# Swaps in a minibinder against bacterial enoyl-CoA hydratase

The target is a bacterial enoyl-CoA hydratase, possibly a single domain of it.

Target sequence: MIRKKFEDIQIREKVSFGKTITEADVFAFAGITADFNPIHVNAEFAQKSFFGKRVAHGMLTASLINQTLTNIGGLGTIHLTQTVKFLAPVFIGDTVTVVSEVAGKDPAKNRMTVKSSVTNQEGKAVLEGEALIMMPK

Starting minibinder: SLFMRTEAGTEAYILGLRRAMAYLEAESKRRPEYAKSNQKSLRRLAPALRMAERRLAEIRAAQ

Predicted starting complex, target first:
Amino acid sequence: MIRKKFEDIQIREKVSFGKTITEADVFAFAGITADFNPIHVNAEFAQKSFFGKRVAHGMLTASLINQTLTNIGGLGTIHLTQTVKFLAPVFIGDTVTVVSEVAGKDPAKNRMTVKSSVTNQEGKAVLEGEALIMMPK
Amino acid sequence: SLFMRTEAGTEAYILGLRRAMAYLEAESKRRPEYAKSNQKSLRRLAPALRMAERRLAEIRAAQ
Repeated sequence: MIRKKFEDIQIREKVSFGKTITEADVFAFAGITADFNPIHVNAEFAQKSFFGKRVAHGMLTASLINQTLTNIGGLGTIHLTQTVKFLAPVFIGDTVTVVSEVAGKDPAKNRMTVKSSVTNQEGKAVLEGEALIMMPK
Repeated sequence: SLFMRTEAGTEAYILGLRRAMAYLEAESKRRPEYAKSNQKSLRRLAPALRMAERRLAEIRAAQ
């Protein structure tokens, strides 16, 4: 990633990438965040739950947006706000695709609105969100 | 892997795995009804941890 100029970033500019969510990813996230809710980490508990198998933390999936924001705004980009709506479960073994798109620019404040969507390998929407980011001067 | 591109990212991933494995070991004592499931998870996490440790060694050797 490199530093970017605010004026060079276009409205509707997109960044995307795919990531398979592994068991190890979920457990590492649990270890870092201390979120050991058994719906994420216990297969027997999850089998009896609403989802029927272990589900990735919604915030693990949401965290994948962050690197797309740095990719859009360049090095030193500051994440100011983030909204997130969880639309469907992400299971261990699912591959998610994150797409982030510049939705608006405020040149007076060096800020951008970025809309994000996350879909699984079947094209099903699992998460959506909107970020406000600020580029360094 | 996205989480293991840098030395710092790989170290954080390893720490997260180790903390989770310690949690599962402790939980198996507190809740014996989870011990079998936790043992299965630990068996899969051990090689994942070894792979992450190997990745860290590779990154350090390339610096």

All structures here are computed, and each change in binding reflects how a structure prediction model rates the variant's interface, not a measurement.

## L45I

L45I, in the binder's second helix, ranks lower than the starting design, which remains the parent, the best design so far. Leucine lies against both A24 and F27 of the target, whereas isoleucine keeps only F27. Binder L2 also loses its contact with target K19. The two side chains are equally large and similarly hydrophobic, so the likely problem is shape: isoleucine branches closer to the backbone.

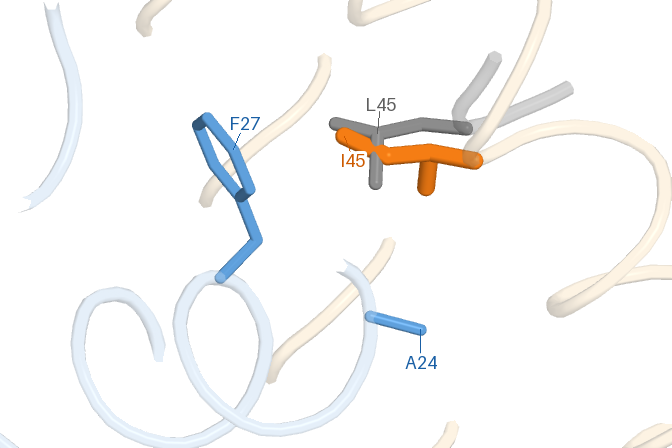
L45I beside target A24 and F27, with the old side chain gray, the new one orange and the target residues blue. Here and below, any dashes link polar atoms that lie close in one sampled model; the discussion ignores those that don't recur across predictions.

## A48V

The calculation disfavors A48V, about a turn further along the same helix. Alanine only grazes target A24, and valine makes a fuller contact with it. However, binder L2 comes away from target K19, and binder F3 from target L64. The extra bulk may shift the binder enough to cost more at its N-terminal loop than it gains locally.

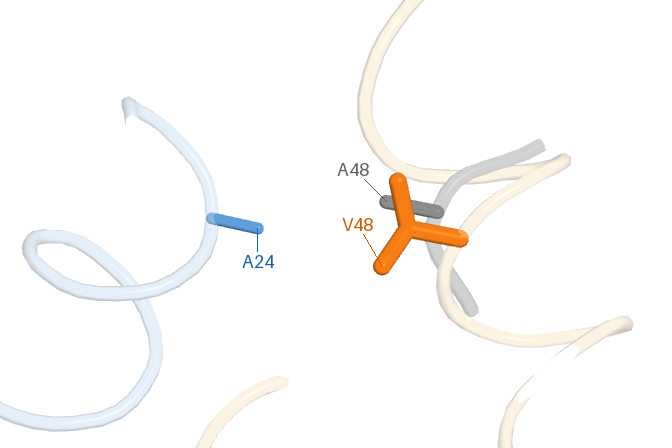
A48V with target A24.

## Y23S

Y23S, in the first helix, is predicted to weaken binding greatly. The parent's tyrosine rests against target F36, a pairing of aromatic rings that can bury a good deal of surface. With serine, the model cannot place the binder reliably, so there are no new contacts to interpret. Loss of the ring is the natural suspect.

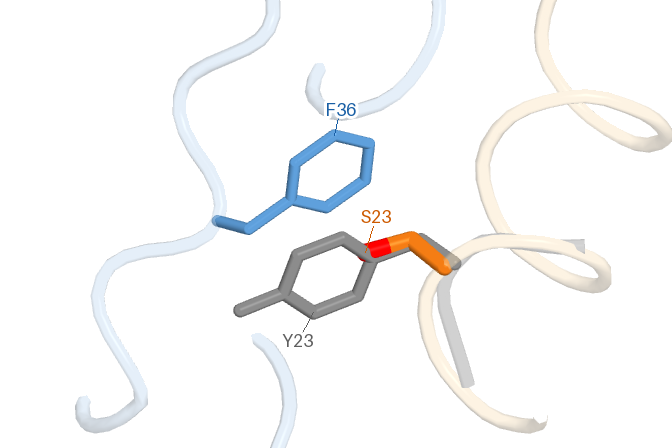
Y23S with target F36.

## Y13H

Y13H is inferior to the parent by the score. From the first helix, Y13 lies across target A24, D25 and A28 and hydrogen-bonds to both the side chain and the backbone of D25. Histidine retains the two alanines but loses every contact with D25. Although it can form hydrogen bonds, it probably lacks the reach of the tyrosine hydroxyl.

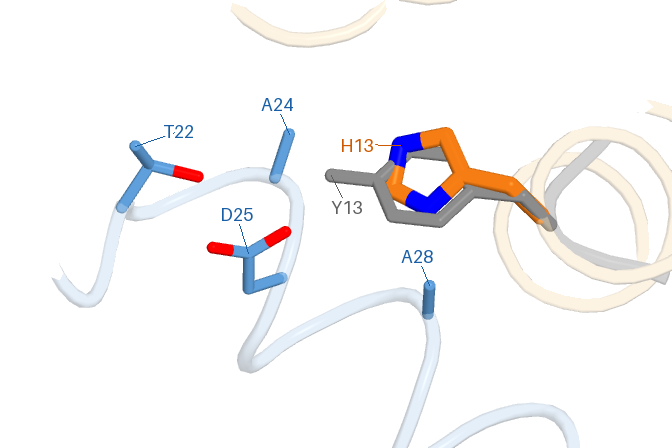
Y13H among target T22, A24, D25 and A28.

## G16S/S37H

The double swap G16S/S37H ranks far lower. In the parent, G16 on the first helix sits lightly against target F27, A28, G31 and I32, while S37 on the second touches target E44 and hydrogen-bonds to the backbone of A43. The variant yields no trustworthy docked arrangement. Both swaps add volume close to the target, so crowding is plausible at either site.

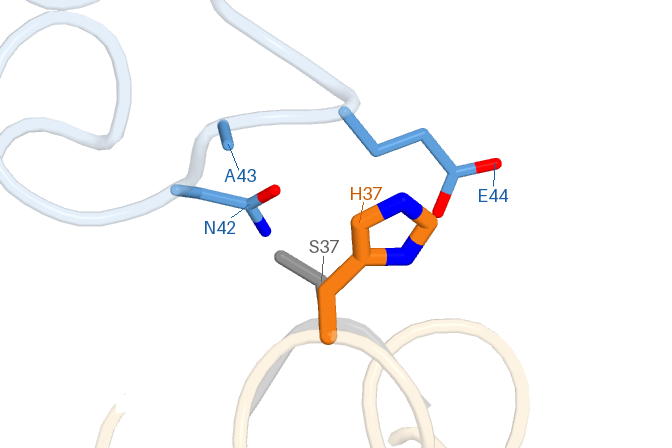
S37H near target N42, A43 and E44.

## L2M/R44I

L2M/R44I is disfavored by the calculation. In the binder's loop, methionine keeps leucine's contact with target F17 but trades K19 for Q67. On the second helix, isoleucine still touches target E23 but cannot form arginine's salt bridge to it. The swap does remove a positive charge from beside target R54, and binder S41 gains a hydrogen bond to E23. The lost salt bridge may outweigh these gains, though the loop swap could also be responsible.

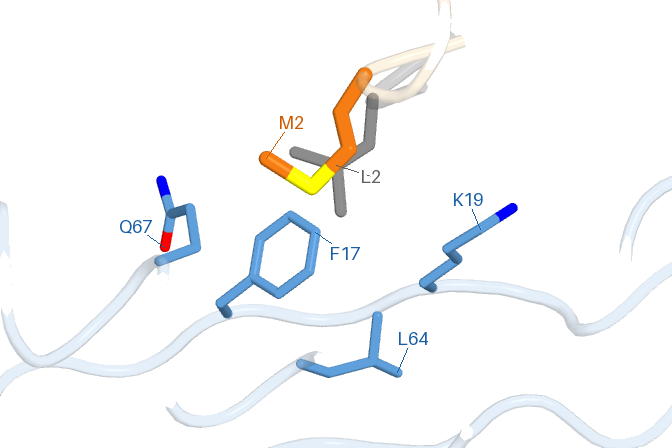
L2M with target F17, K19, L64 and Q67.

## Y13S/A20G

Predicted binding weakens with Y13S/A20G, two swaps in the first helix. They remove the tyrosine that hydrogen-bonds to target D25 and the alanine methyl that meets target F27 and F36. The binder's position becomes uncertain in the model. Either loss could matter, and glycine may also make the helix less stable.

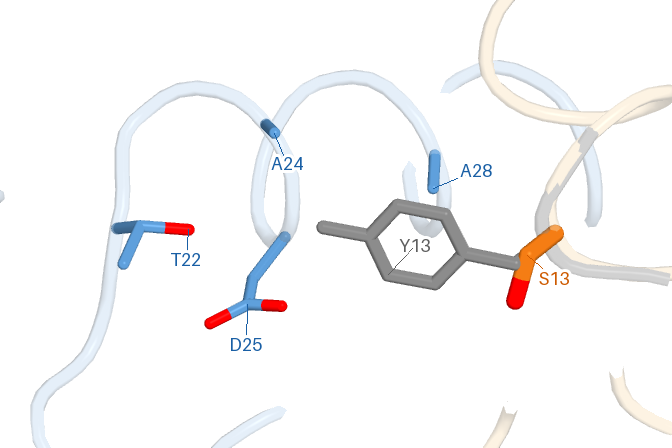
Y13S with target T22, A24, D25 and A28.

## L2F/Y23N

L2F/Y23N ranks below the parent, still the starting design. Phenylalanine puts a larger side chain where the loop meets target F17 and K19, and asparagine removes the ring that faces target F36. The modelled complex is too uncertain to show what replaces those contacts. The result agrees with Y23S in suggesting that the ring matters, but L2F may contribute.

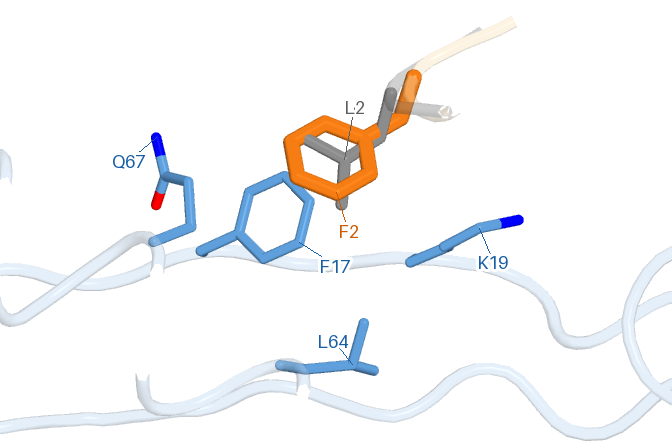
L2F with target F17, K19, L64 and Q67.

## A12S/K36P

A12S/K36P is favored by the calculation and becomes the new parent. Position 12, in the first helix, only brushes target I32 before and after the swap, and the same holds for position 36, in the second helix, and target E44. These contacts do not explain the gain. Proline early in a helix might steady the local backbone, but neither swap is tested alone.

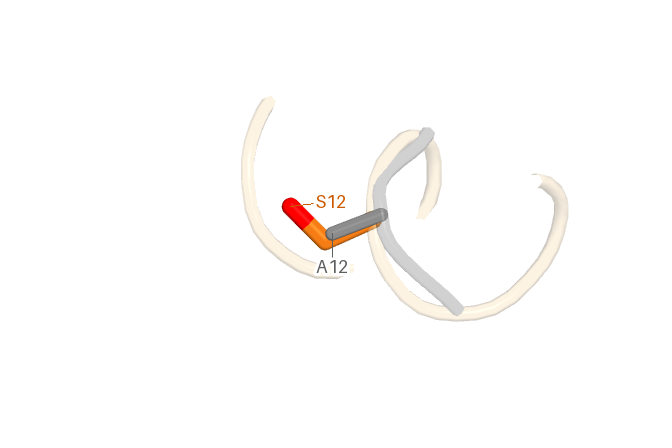
A12S, with no target residue near enough to be drawn.

## G16S/S37T

Against the new parent, G16S/S37T is far inferior by the score. Serine at 16 presses on target A28 and I32, which glycine only skimmed. Threonine at 37 touches target N42 and E44 and hydrogen-bonds to E44, but gives up serine's bonds to N42 and the A43 backbone.

Meanwhile, binder L2 and F3 both lose target K19, and F3 also loses D25. Added bulk may be levering the loop out of place. Both variants containing G16S fare very poorly, but both also change S37, so the blame cannot be assigned.

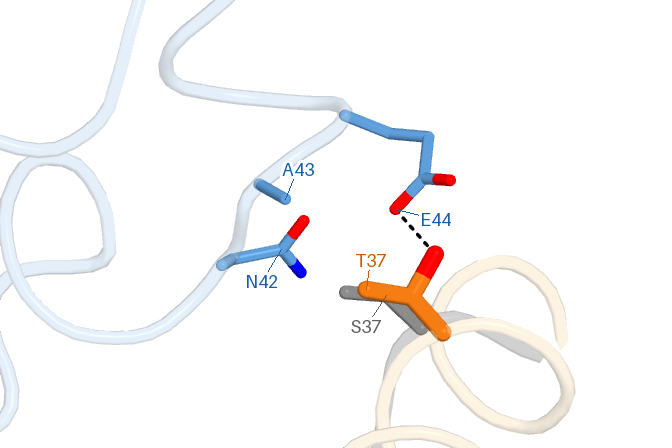
S37T beside target N42, A43 and E44.

## A8E

A8E is predicted to weaken binding and is not kept. Neither alanine nor glutamate at this early position in the first helix makes a persistent contact with the target, so the contacts offer no explanation. A longer-range effect of the added negative charge is one possibility.

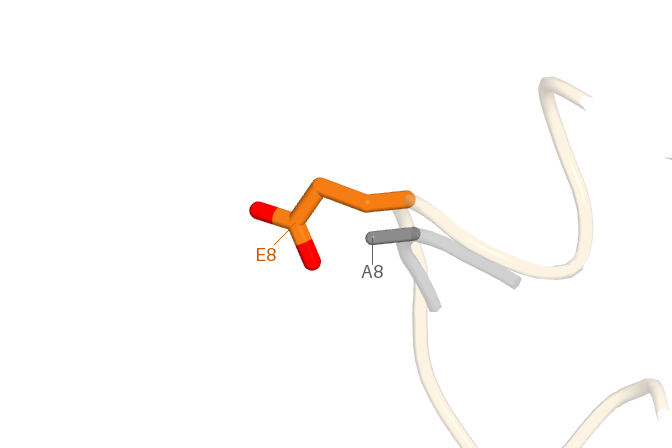
A8E, with no target residue close enough to show.

## F3W/L45Y

The calculation strongly disfavors F3W/L45Y. In the parent, F3 in the loop nestles against target K19, D25 and L64, and L45 in the second helix meets target F27. With both enlarged, the model finds no dependable placement for the binder. At least one of these sites probably has too little room for a bigger ring bearing a polar group.

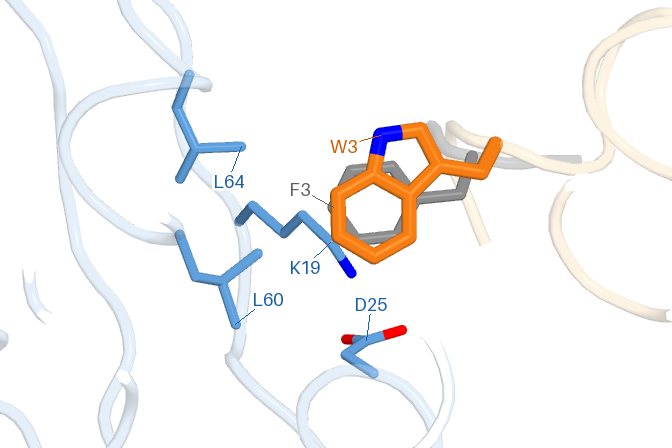
F3W among target K19, D25, L60 and L64.

## L15F

L15F ranks higher and is carried forward with A12S/K36P. Leucine at this first-helix position has no lasting contact with the target, whereas phenylalanine reaches target I32. Elsewhere, binder R19 gains a hydrogen bond to the backbone of target G31 and binder Y34 meets target N42, while binder A20 loses target F36. Covering a hydrophobic isoleucine with a ring is a plausible source of the gain, though the wider adjustments may share in it.

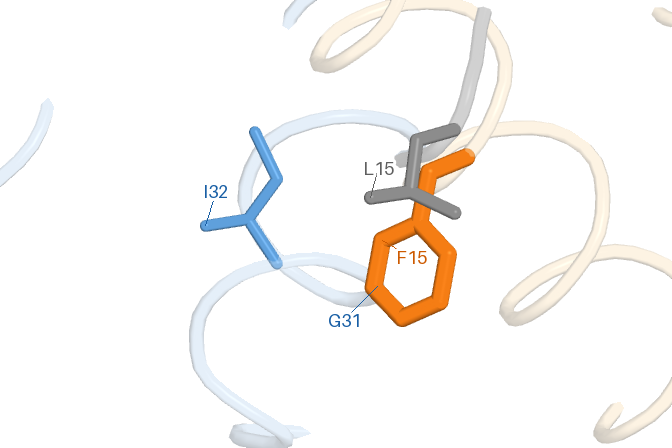
L15F beside target G31 and I32.

## S41V

S41V is predicted to strengthen binding, and it joins the parent. Serine at this second-helix position hydrogen-bonds to target E23 and R54. Valine gives up both bonds and sits against target F27 instead. Binder Y34 and S37 gain contacts with target E44, while binder R44 loses its close packing with target E23.

Exposed hydrogen bonds compete with water and often contribute little, so burying more of the F27 ring may be the better bargain.

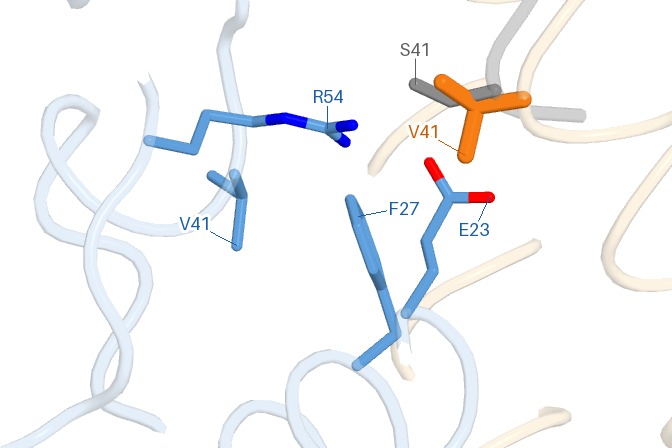
Binder swap S41V with target E23, F27, V41 and R54.

## E33K/V41T

E33K/V41T ranks about level with the parent, which is retained. Position 33, in the second helix, stays at the fringe of target E44 despite the charge reversal. Threonine, close to valine in shape, preserves the contact with target F27.

Binder L17 also picks up F27, binder E27 hydrogen-bonds to target N42 and binder R44 closes on target E23 again, while binder S37 loses target E44. A small branched side chain seems sufficient at 41, although the two swaps could have offsetting effects.

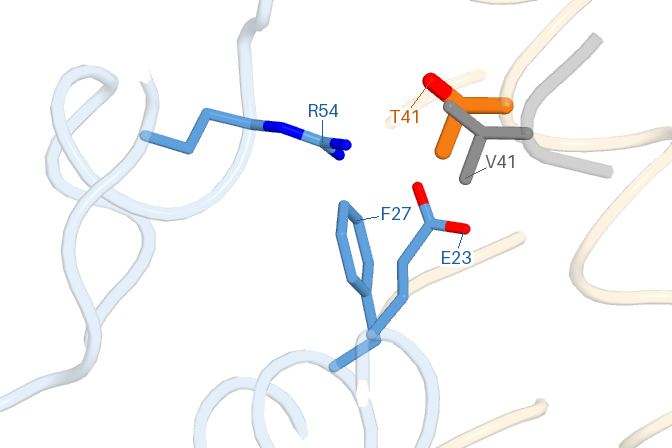
V41T with target E23, F27 and R54.

## R5N/V41Y

R5N/V41Y ranks far below the parent and is dropped. Loop position 5 has no regular contact with the target as either residue. Tyrosine at 41 keeps target F27, reaches R54 and hydrogen-bonds to the A43 backbone. Binder F15 settles against target I32 and binder S37 gains a hydrogen bond to target E44, but both Y34 and S37 lose their packing against that glutamate.

The new contacts evidently do not ensure a better fit. The large ring may displace the second helix, though an effect of R5N cannot be excluded.

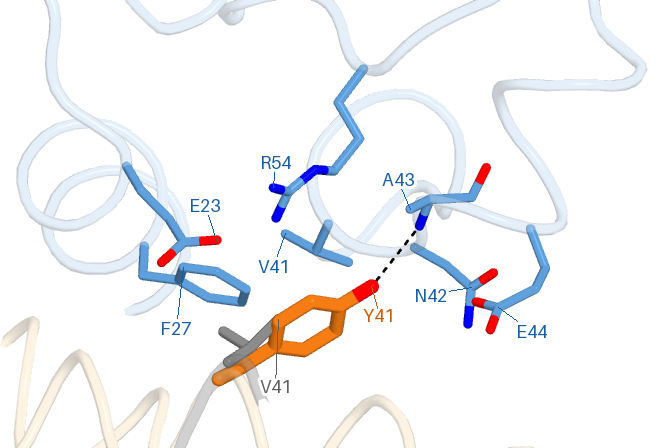
Binder swap V41Y with target residues including F27, A43, E44 and R54.

## The final design: A12S/L15F/K36P/S41V

The best design carries A12S/L15F/K36P/S41V. It ranks far higher than the start, and its interface is predicted with confidence.

Final sequence: SLFMRTEAGTESYIFGLRRAMAYLEAESKRRPEYAPSNQKVLRRLAPALRMAERRLAEIRAAQ

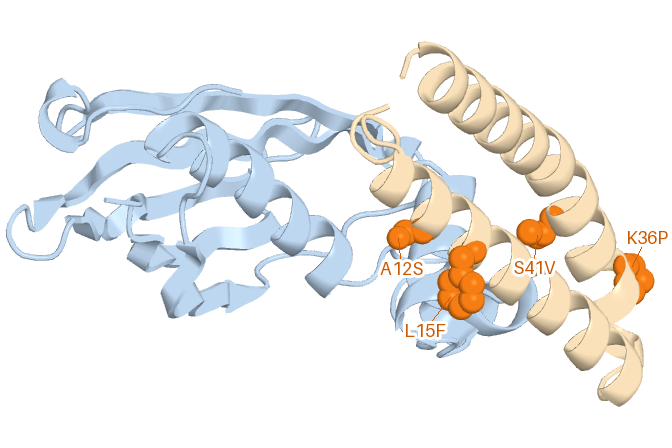
The whole final complex, with the target pale blue, the binder pale orange and the side chains that differ from the start as orange spheres.

## What this target wants from a binder

The predictions favor a closely fitted hydrophobic face over the target helix that bears A24, F27 and A28. Binder A20, L24, V41 and L45 gather around F27, while L17 covers the two alanines. Leucine is preferred to isoleucine at 45, and valine to serine at 41, where threonine also appears tolerable.

Two binder tyrosines are supported by single swaps: Y13, which hydrogen-bonds to target D25, and especially Y23, against target F36. Phenylalanine is favored over leucine at 15, although its contact with target I32 is not a firm feature of the final model. S12 and P36 are supported only as a pair.

Around this core, the favored design keeps hydrophobic L2 and F3 on the target patch around F17, K19 and L64. Binder R19 bonds to the backbone of target G31, binder Y34 and the small S37 lie against target E44, and binder R44 forms a salt bridge with target E23.

The predictions argue against shortening either tyrosine, placing glutamate at 8 or enlarging A48 to valine. They also caution against more bulk at binder positions 3, 16, 37 and 45, or a large ring at 41, though that evidence comes from paired swaps. A new local contact is best judged by whether the rest of the interface stays in place.